Designing a nanobody against a bacterial cold shock domain

How does a binder cover a patch of aromatic rings surrounded by charges of both signs? That is the problem posed by this cold shock domain-containing protein from a Thermomicrobiales bacterium. Its strands display phenylalanines and a histidine, which offer nonpolar surface, while the neighbouring acidic and basic side chains are costly to bury without a partner.

Target sequence, possibly one domain of the protein: MQRAVAAAPRVDSSTLPVGTGIVDRFDEVKGFGFIRQSAGGSDVFFHQSSVRGVRPRVGDEVEFRLGQGEKGPRGEEVRVLLNNEDYY

Starting nanobody: QVQLVESGGGLVQAGGSLRLSCAASGYPLSSYINGWYRQAPGKERELVAGIEPGDGRTYYADSVKGRFTISRDNAKNTVYLQMNSLKPEDTAVYYCAAIKATKDLGAYWGQGTQVTVSS

In silico complex, binder last:
């Protein structure tokens, strides 16, 4: 079991399982939201600081790393899945 | 019900420091996401710093990283914002918030405390 930081913060999100879901709530002022997981289970809480790329909106499909917070599952590295983006 | 009372605002010269306090009654702050937000005239309210329940993960706006520190004292039911190296751009009304970590993301807000940073 690794307790010490190897190269950066102790635990990084790259070791967490990948999940997908739909943004069910997002408050732009407060900066928090919830994801309804595609696989079912509890909604996943996230903060905008864990978002990579474009800002999510309610209804967006996202990919994320599934972490664990004190109040339940927490999303890390949250990324909006874009359909027609960046064809270049 | 839940009451949040900010204190510690005021006038300070650039480069100075202030410590804001947000004392809560009626509910344990440790059960909420606690945050400091600010609103300058003509601008929208924006996140300054936040602290999650439990493990105390913190968040900061890019504009204040390295200068501001949020903390929580659960025994005193109080959240603090230590503001160092203050700049005129930090001038705003600062609001304390207690935000539910549930899907409604409902919040209790304080009345605000003015911070004015003179050059």
């Amino acid at each position: 079991m690794q307790r010490a930081v190897a190269a950066a913060p102790r635990v990084d999100s790259s070791t967490l399982p990948v999940g997908t879901g739909i943004v069910d709530r997002f408050d732009e002022v407060k900066g928090f939201g919830f994801i309804r997981q595609s696989a079912g289970g509890s909604d996943v809480f996230f903060h905008q600081s864990s978002v990579r790329g474009v800002r999510p909106r309610v209804g967006d499909e996202v990919e994320f790393r599934l972490g664990q917070g004190e109040k339940g599952p927490r999303g890390e590295e949250v990324r909006v899945l874009l359909n027609n983006e960046d064809y270049y | 019900q839940v009451q949040l009372v900010e204190s510690g605002g005021g006038l300070v010269q650039a480069g100075g420091s202030l410590r804001l306090s947000c004392a809560a009654s009626g509910y344990p702050l440790s059960s909420y996401i606690n945050g400091w937000y600010r609103q300058a005239p003509g601008k929208e309210r924006e996140l300054v710093a936040g602290i999650e329940p439990g493990d105390g993960r913190t968040y900061y706006a890019d504009s204040v990283k390295g200068r501001f520190t949020i903390s929580r004292d659960n025994a005193k039911n109080t959240v603090y914002l230590q503001m160092n190296s203050l700049k005129p751009e930090d001038t705003a009304v600062y609001y304390c918030a207690a935000i539910k970590a549930t899907k409604d993301l409902g919040a209790y807000w304080g009345q605000g405390t003015q911070v004015t940073v003179s050059s």

Every structure and effect on binding here is a computed, presumably reasonable guess, and none has been measured. Numbering runs sequentially along each chain and follows no antibody scheme. Mutations are always in the binder, and each candidate is made from, and compared with, the best design so far.

1. Is Ile33Trp with Lys103Gly an upgrade? No, it is a predicted downgrade. In the starting binder, Ile33 in CDR1 rests on target Phe32 and Phe45, while Lys103 in CDR3 forms salt bridges with target Asp24 and Asp43. The candidate cannot be placed reliably. Tryptophan may be too bulky, and glycine removes a whole side chain, but their effects cannot be separated.

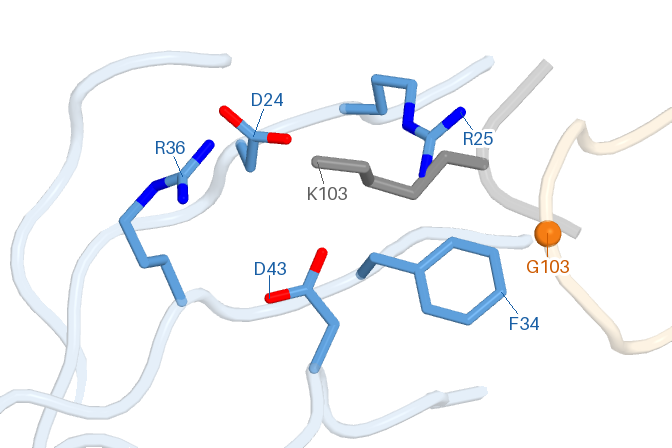
Lys103Gly near target Asp24, Arg25, Phe34 and Asp43, with the old side chain gray, the new one orange and the target's residues blue. These views use one predicted model apiece and draw its polar contacts as dashes; the text counts only contacts that most of the models share.

2. Would you expect Ser31Asp with Asp55Glu to destabilise the complex? No, stability likely stays about the same. Binder residue 31 in CDR1 only grazes target Lys71, before and after, and residue 55 in CDR2 loses its faint contact with target Glu70. Both seem too peripheral to matter much, and the starting design stays.

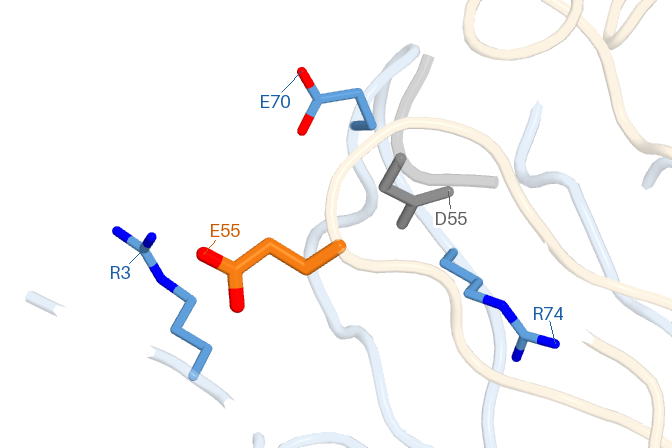
Asp55Glu with target Arg3, Glu70 and Arg74.

3. Is Asp55Gly with Ile99Asp expected to increase affinity? No, a decrease is expected, and the binding mode becomes uncertain. Binder Asp55 merely brushes target Glu70, whereas Ile99 in CDR3 lies against target Lys30. Aspartate might pair with that lysine, but it would sacrifice nonpolar packing; glycine might also loosen CDR2. Either could be responsible.

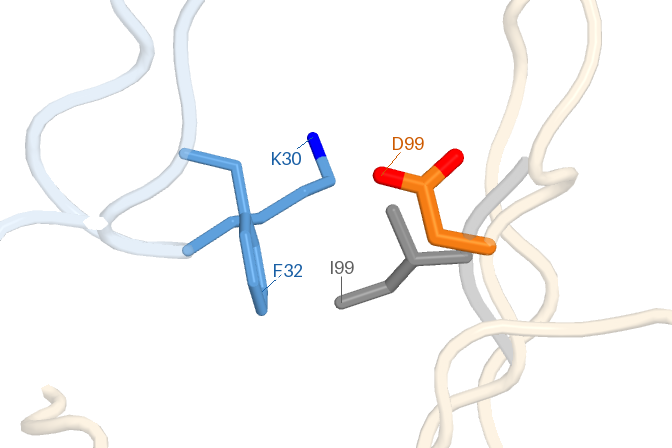
Ile99Asp laid onto the earlier design's pose, beside target Lys30 and Phe32.

4. Is Asp55Glu with Leu105Met an upgrade? Yes, a predicted upgrade, and both are carried forward. Like leucine, binder Met105 in CDR3 covers target Phe32 and Phe34 and hydrogen-bonds through its backbone to Lys30, but it also reaches Arg25 and Asp27. Binder Glu55 remains marginal, and Tyr59 loses contact with target Phe32. Methionine's flexible reach is a plausible explanation, although it is never tested alone.

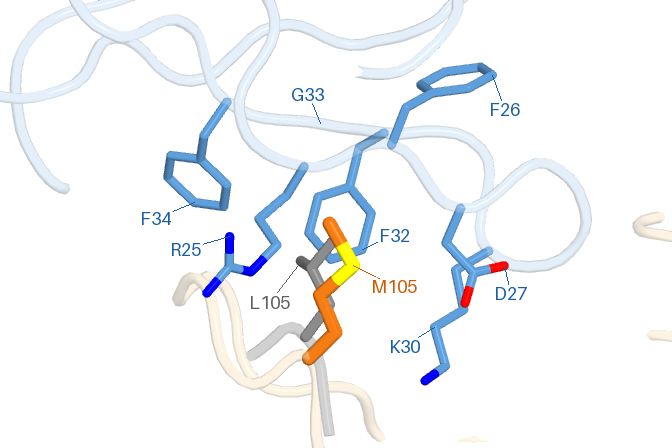
Leu105Met among target Arg25, Asp27, Lys30, Phe32 and Phe34.

5. Would you expect Thr102Phe to destabilise the complex? Yes, it is likely to be greatly destabilised. Binder Thr102 in CDR3 only skims target Phe32 and Phe34, and with phenylalanine no dependable arrangement emerges. Nearby rings do not guarantee room for another: the larger side chain may crowd the interface or reshape the loop.

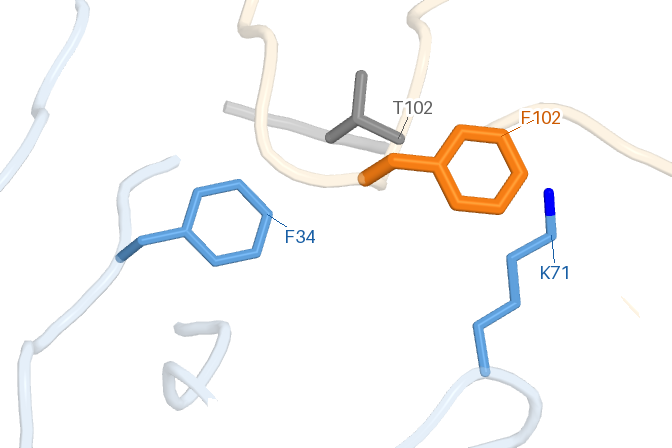
Thr102Phe near target Phe34 and Lys71.

6. Is Arg57Phe expected to increase affinity? No, little change is expected, and arginine stays. Binder Arg57 in CDR2 forms a salt bridge with target Glu76 but lies against the similarly charged Arg74. Phenylalanine keeps the packing on Arg74 while shedding both attraction and repulsion, which may roughly cancel. Elsewhere, binder Glu52 gains packing on target Arg74, and Ser31 loses a backbone hydrogen bond to target Lys71.

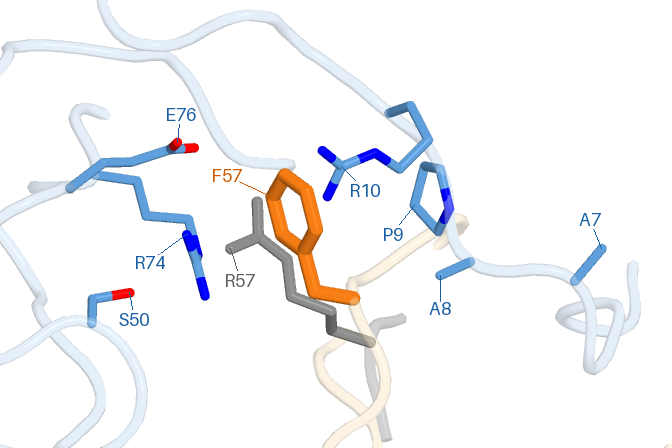
Arg57Phe with target Ala7, Ser50, Arg74 and Glu76.

7. Is Lys103Thr with Met105Leu an upgrade? No, it is predicted to be a large downgrade, with no trustworthy placement on the target. Binder Lys103 normally spans target Arg25, Phe34 and Asp43, and threonine may be too short for that. Leucine undoes the change that reached target Arg25 and Asp27. The starting design accommodates Leu105, which casts suspicion on threonine without isolating it.

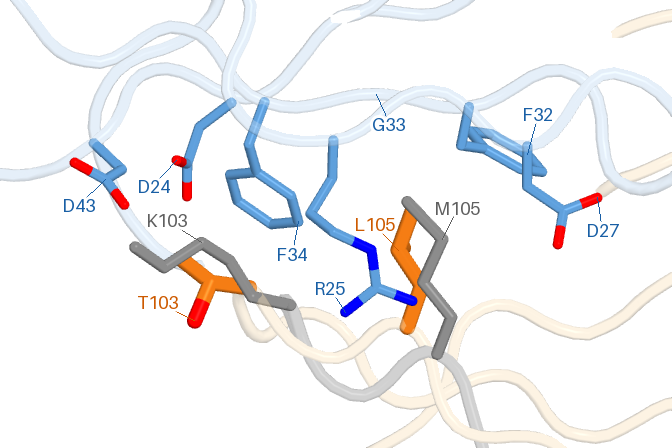
Met105Leu and Lys103Thr near target Asp24, Arg25, Asp27, Phe32, Phe34 and Asp43.

8. Would you expect Ile33Tyr to destabilise the complex? No, the complex is likely stabilised, and tyrosine is kept. Binder residue 33 holds on to target Phe32 but exchanges Phe45 for His47, gaining both packing and a hydrogen bond there. A ring with a polar tip seems well suited to this boundary between nonpolar and polar surface. Binder Lys103 also settles against target Asp24.

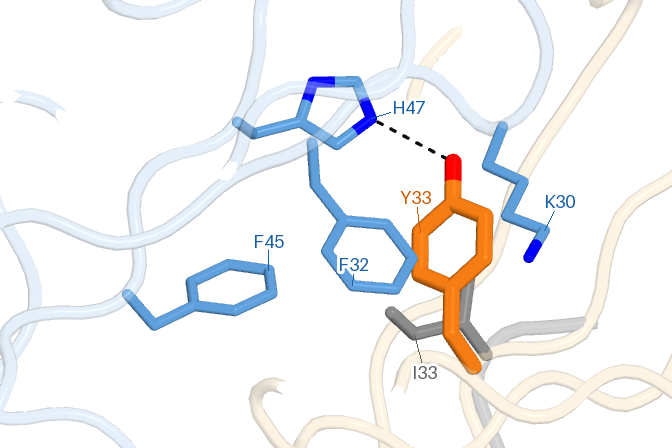
Ile33Tyr beside target Phe32, Phe45 and His47.

9. Is Arg57Phe expected to increase affinity now that Tyr33 is present? No, this time a decrease is expected. The salt bridge to target Glu76 goes as before, but the binder's ring now also leaves Arg74 and lies against target Ala7, perhaps a poorer substitute. The contacts do not reveal why it moves, but a mutation's effect can evidently depend on its background.

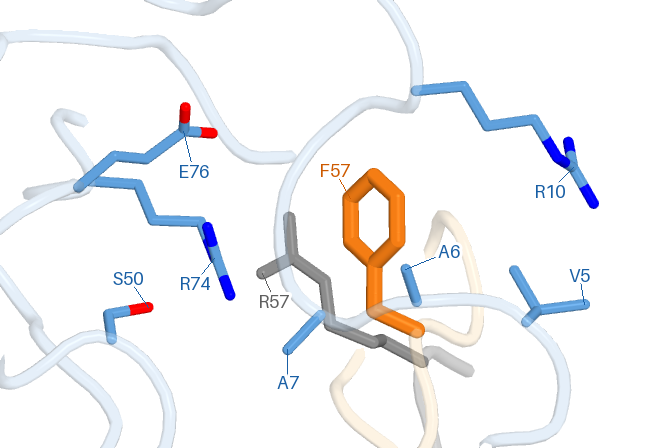
Arg57Phe with target Val5, Ala6, Ala7, Arg74 and Glu76.

10. Is Tyr33Thr an upgrade? No, the prediction is a large downgrade, and the binder's position is left in doubt. Threonine is probably too short to reproduce tyrosine's packing on target Phe32 and His47 or its hydrogen bond to the histidine. Since isoleucine is workable here, a hydroxyl seems to be no substitute for sufficient nonpolar surface.

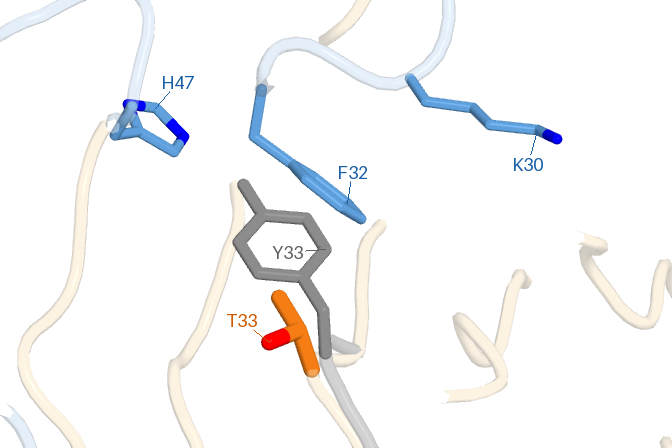
Tyr33Thr laid onto the earlier design's pose, near target Lys30, Phe32 and His47.

11. Would you expect Ala101Met to destabilise the complex? No, it is likely stabilised, and this candidate becomes the best design so far. Binder Ala101 in CDR3 scarcely reaches target Phe32, Phe34 and Phe45. Methionine lies against Phe45 and Lys71, apparently filling space that alanine leaves empty. Binder Pro53 in CDR2 also gains contact with target Glu70.

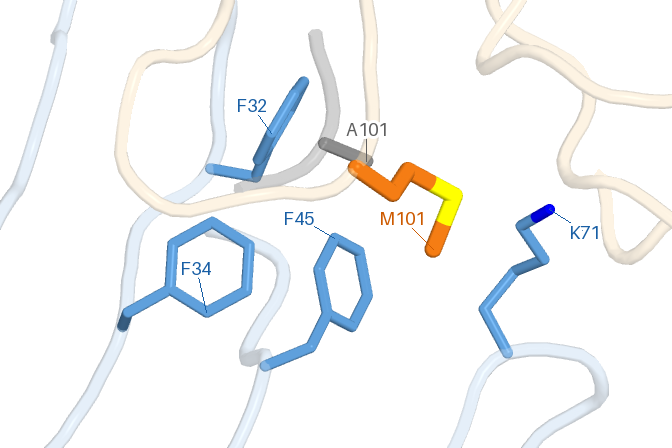
Ala101Met among target Phe32, Phe34, Phe45 and Lys71.

12. Is Ser31Asp alone expected to increase affinity? No, essentially no change is expected, so serine remains. The binder's aspartate turns a glancing contact with target Lys71 into a salt bridge, but binder Met101 loses its packing on that lysine. One interaction may simply replace the other, and salt bridges exposed to water often add little.

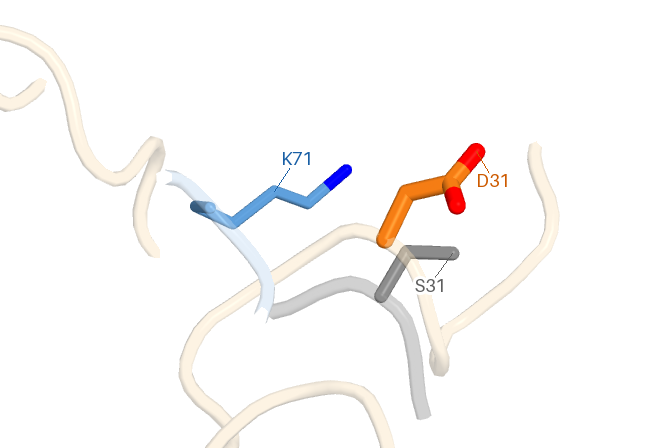
Ser31Asp beside target Lys71.

13. Is Lys103Leu an upgrade? No, it is predicted to be more of a sidegrade, and lysine is retained. Leucine gives up the salt bridges and the packing on target Arg25, yet still lies against Asp24, Phe34 and Asp43 and keeps the backbone hydrogen bond to Arg25. Binder Ser31 gains a backbone hydrogen bond to target Lys71. Alongside the glycine and threonine candidates, this suggests that bulk matters more than charge here.

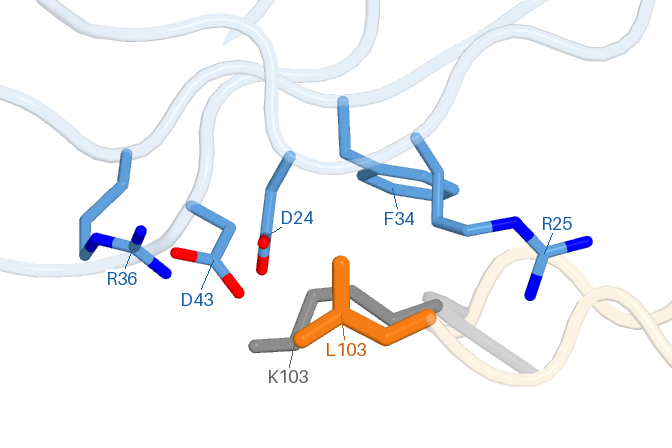
Lys103Leu near target Asp24, Arg25, Phe34 and Asp43.

14. Would you expect Glu52Asp to destabilise the complex? No, stability likely stays much the same, and glutamate stays. The shorter acid in CDR2 keeps the salt bridge with target Arg74 but leaves Phe45. Binder Tyr59 switches its hydrogen bond from target Gln48 to Arg74, while binder Tyr37 and Pro53 lose contact with target Val29 and Glu70, respectively. The preserved charge pair may be what counts most.

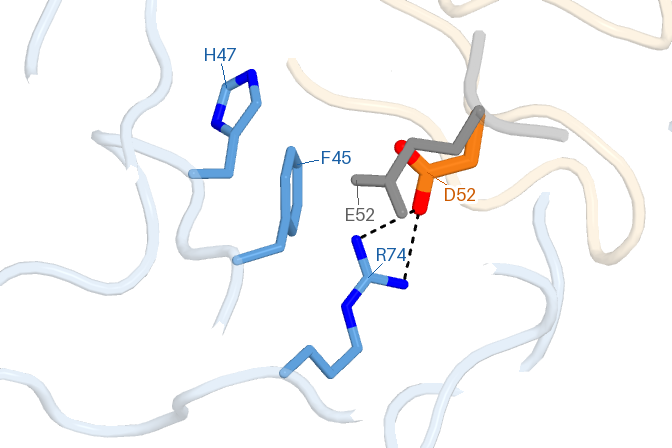
Glu52Asp with target Phe45, His47 and Arg74.

15. Is Ser31Gly with Met101Ser expected to increase affinity? No, a large decrease is expected. Binder Gly31 gains a backbone hydrogen bond to target Lys71, but Ser101 only brushes Phe45 and Lys71, where methionine fits snugly. Binder Pro53 also loses target Glu70. Lost packing would agree with the gain from Ala101Met, though glycine's flexibility may contribute.

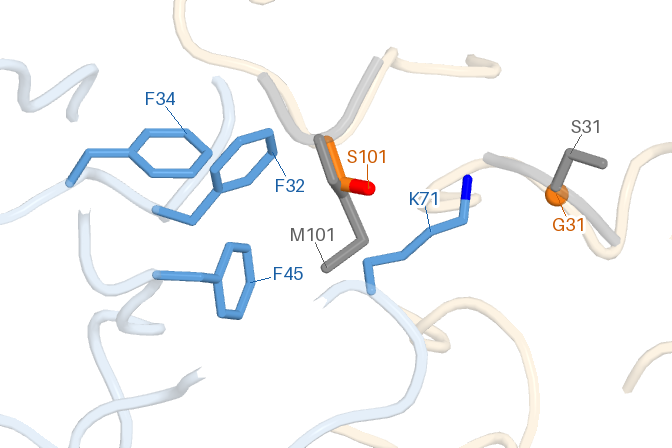
Met101Ser and Ser31Gly near target Phe32, Phe34, Phe45 and Lys71.

16. Is Pro53Leu with Arg57Lys an upgrade? No, it is a predicted downgrade. Binder Leu53 keeps target Lys71 but loses Glu70. Lys57 retains the salt bridge to target Glu76 and the repulsion from Arg74, without arginine's packing on the latter. Binder Tyr59 loses its hydrogen bond to target Gln48. Reduced packing or a less rigid CDR2 could explain the result, and neither mutation can be singled out.

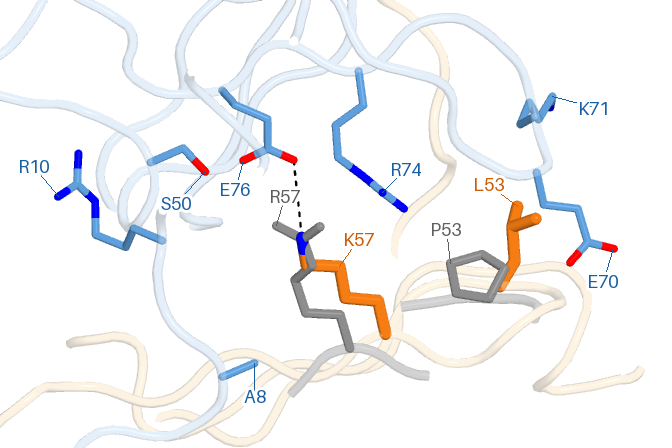
Arg57Lys and Pro53Leu near target Glu70, Lys71, Arg74 and Glu76.

The best design overall is candidate 11, which carries Ile33Tyr, Asp55Glu, Ala101Met and Leu105Met. It is predicted to be far better than the start, with moderate confidence in the modelled interface.

Final nanobody: QVQLVESGGGLVQAGGSLRLSCAASGYPLSSYYNGWYRQAPGKERELVAGIEPGEGRTYYADSVKGRFTISRDNAKNTVYLQMNSLKPEDTAVYYCAAIKMTKDMGAYWGQGTQVTVSS

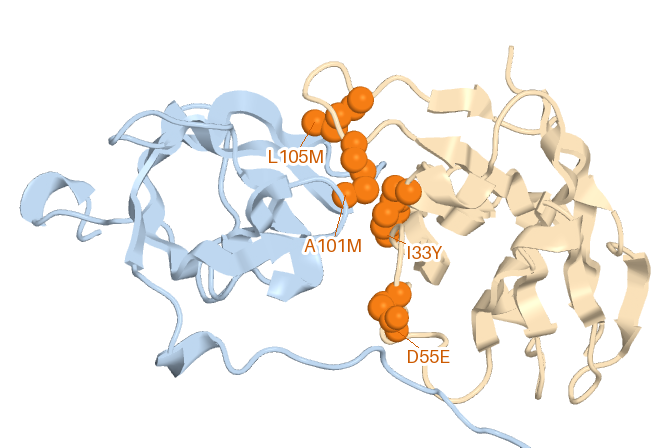
The whole final complex, with the target pale blue, the binder pale orange and the side chains that differ from the start as orange spheres.

What does this target want from a binder? The predictions favor well-fitted coverage of its aromatic face: tyrosine at binder position 33 for target Phe32 and His47, methionine at 101 for Phe45 and Lys71, and probably methionine at 105 for Phe32, Phe34 and their neighbours. Position 103 suits a substantial side chain, either lysine or leucine. Binder Ile99 and framework Tyr37 hold target Lys30, while binder Tyr59 meets target His47, Gln48 and Ser49, although none of these is tested alone.

Around that face, the predictions favor keeping an acid at binder position 52 for target Arg74, with Pro53 and Arg57 nearby, and show little gain from changing the acid at 55 or adding one at 31. They argue against threonine at 33 and phenylalanine at 102. Less certainly, because these come in pairs, they also discourage tryptophan at 33, aspartate at 99, serine at 101, and glycine or threonine at 103.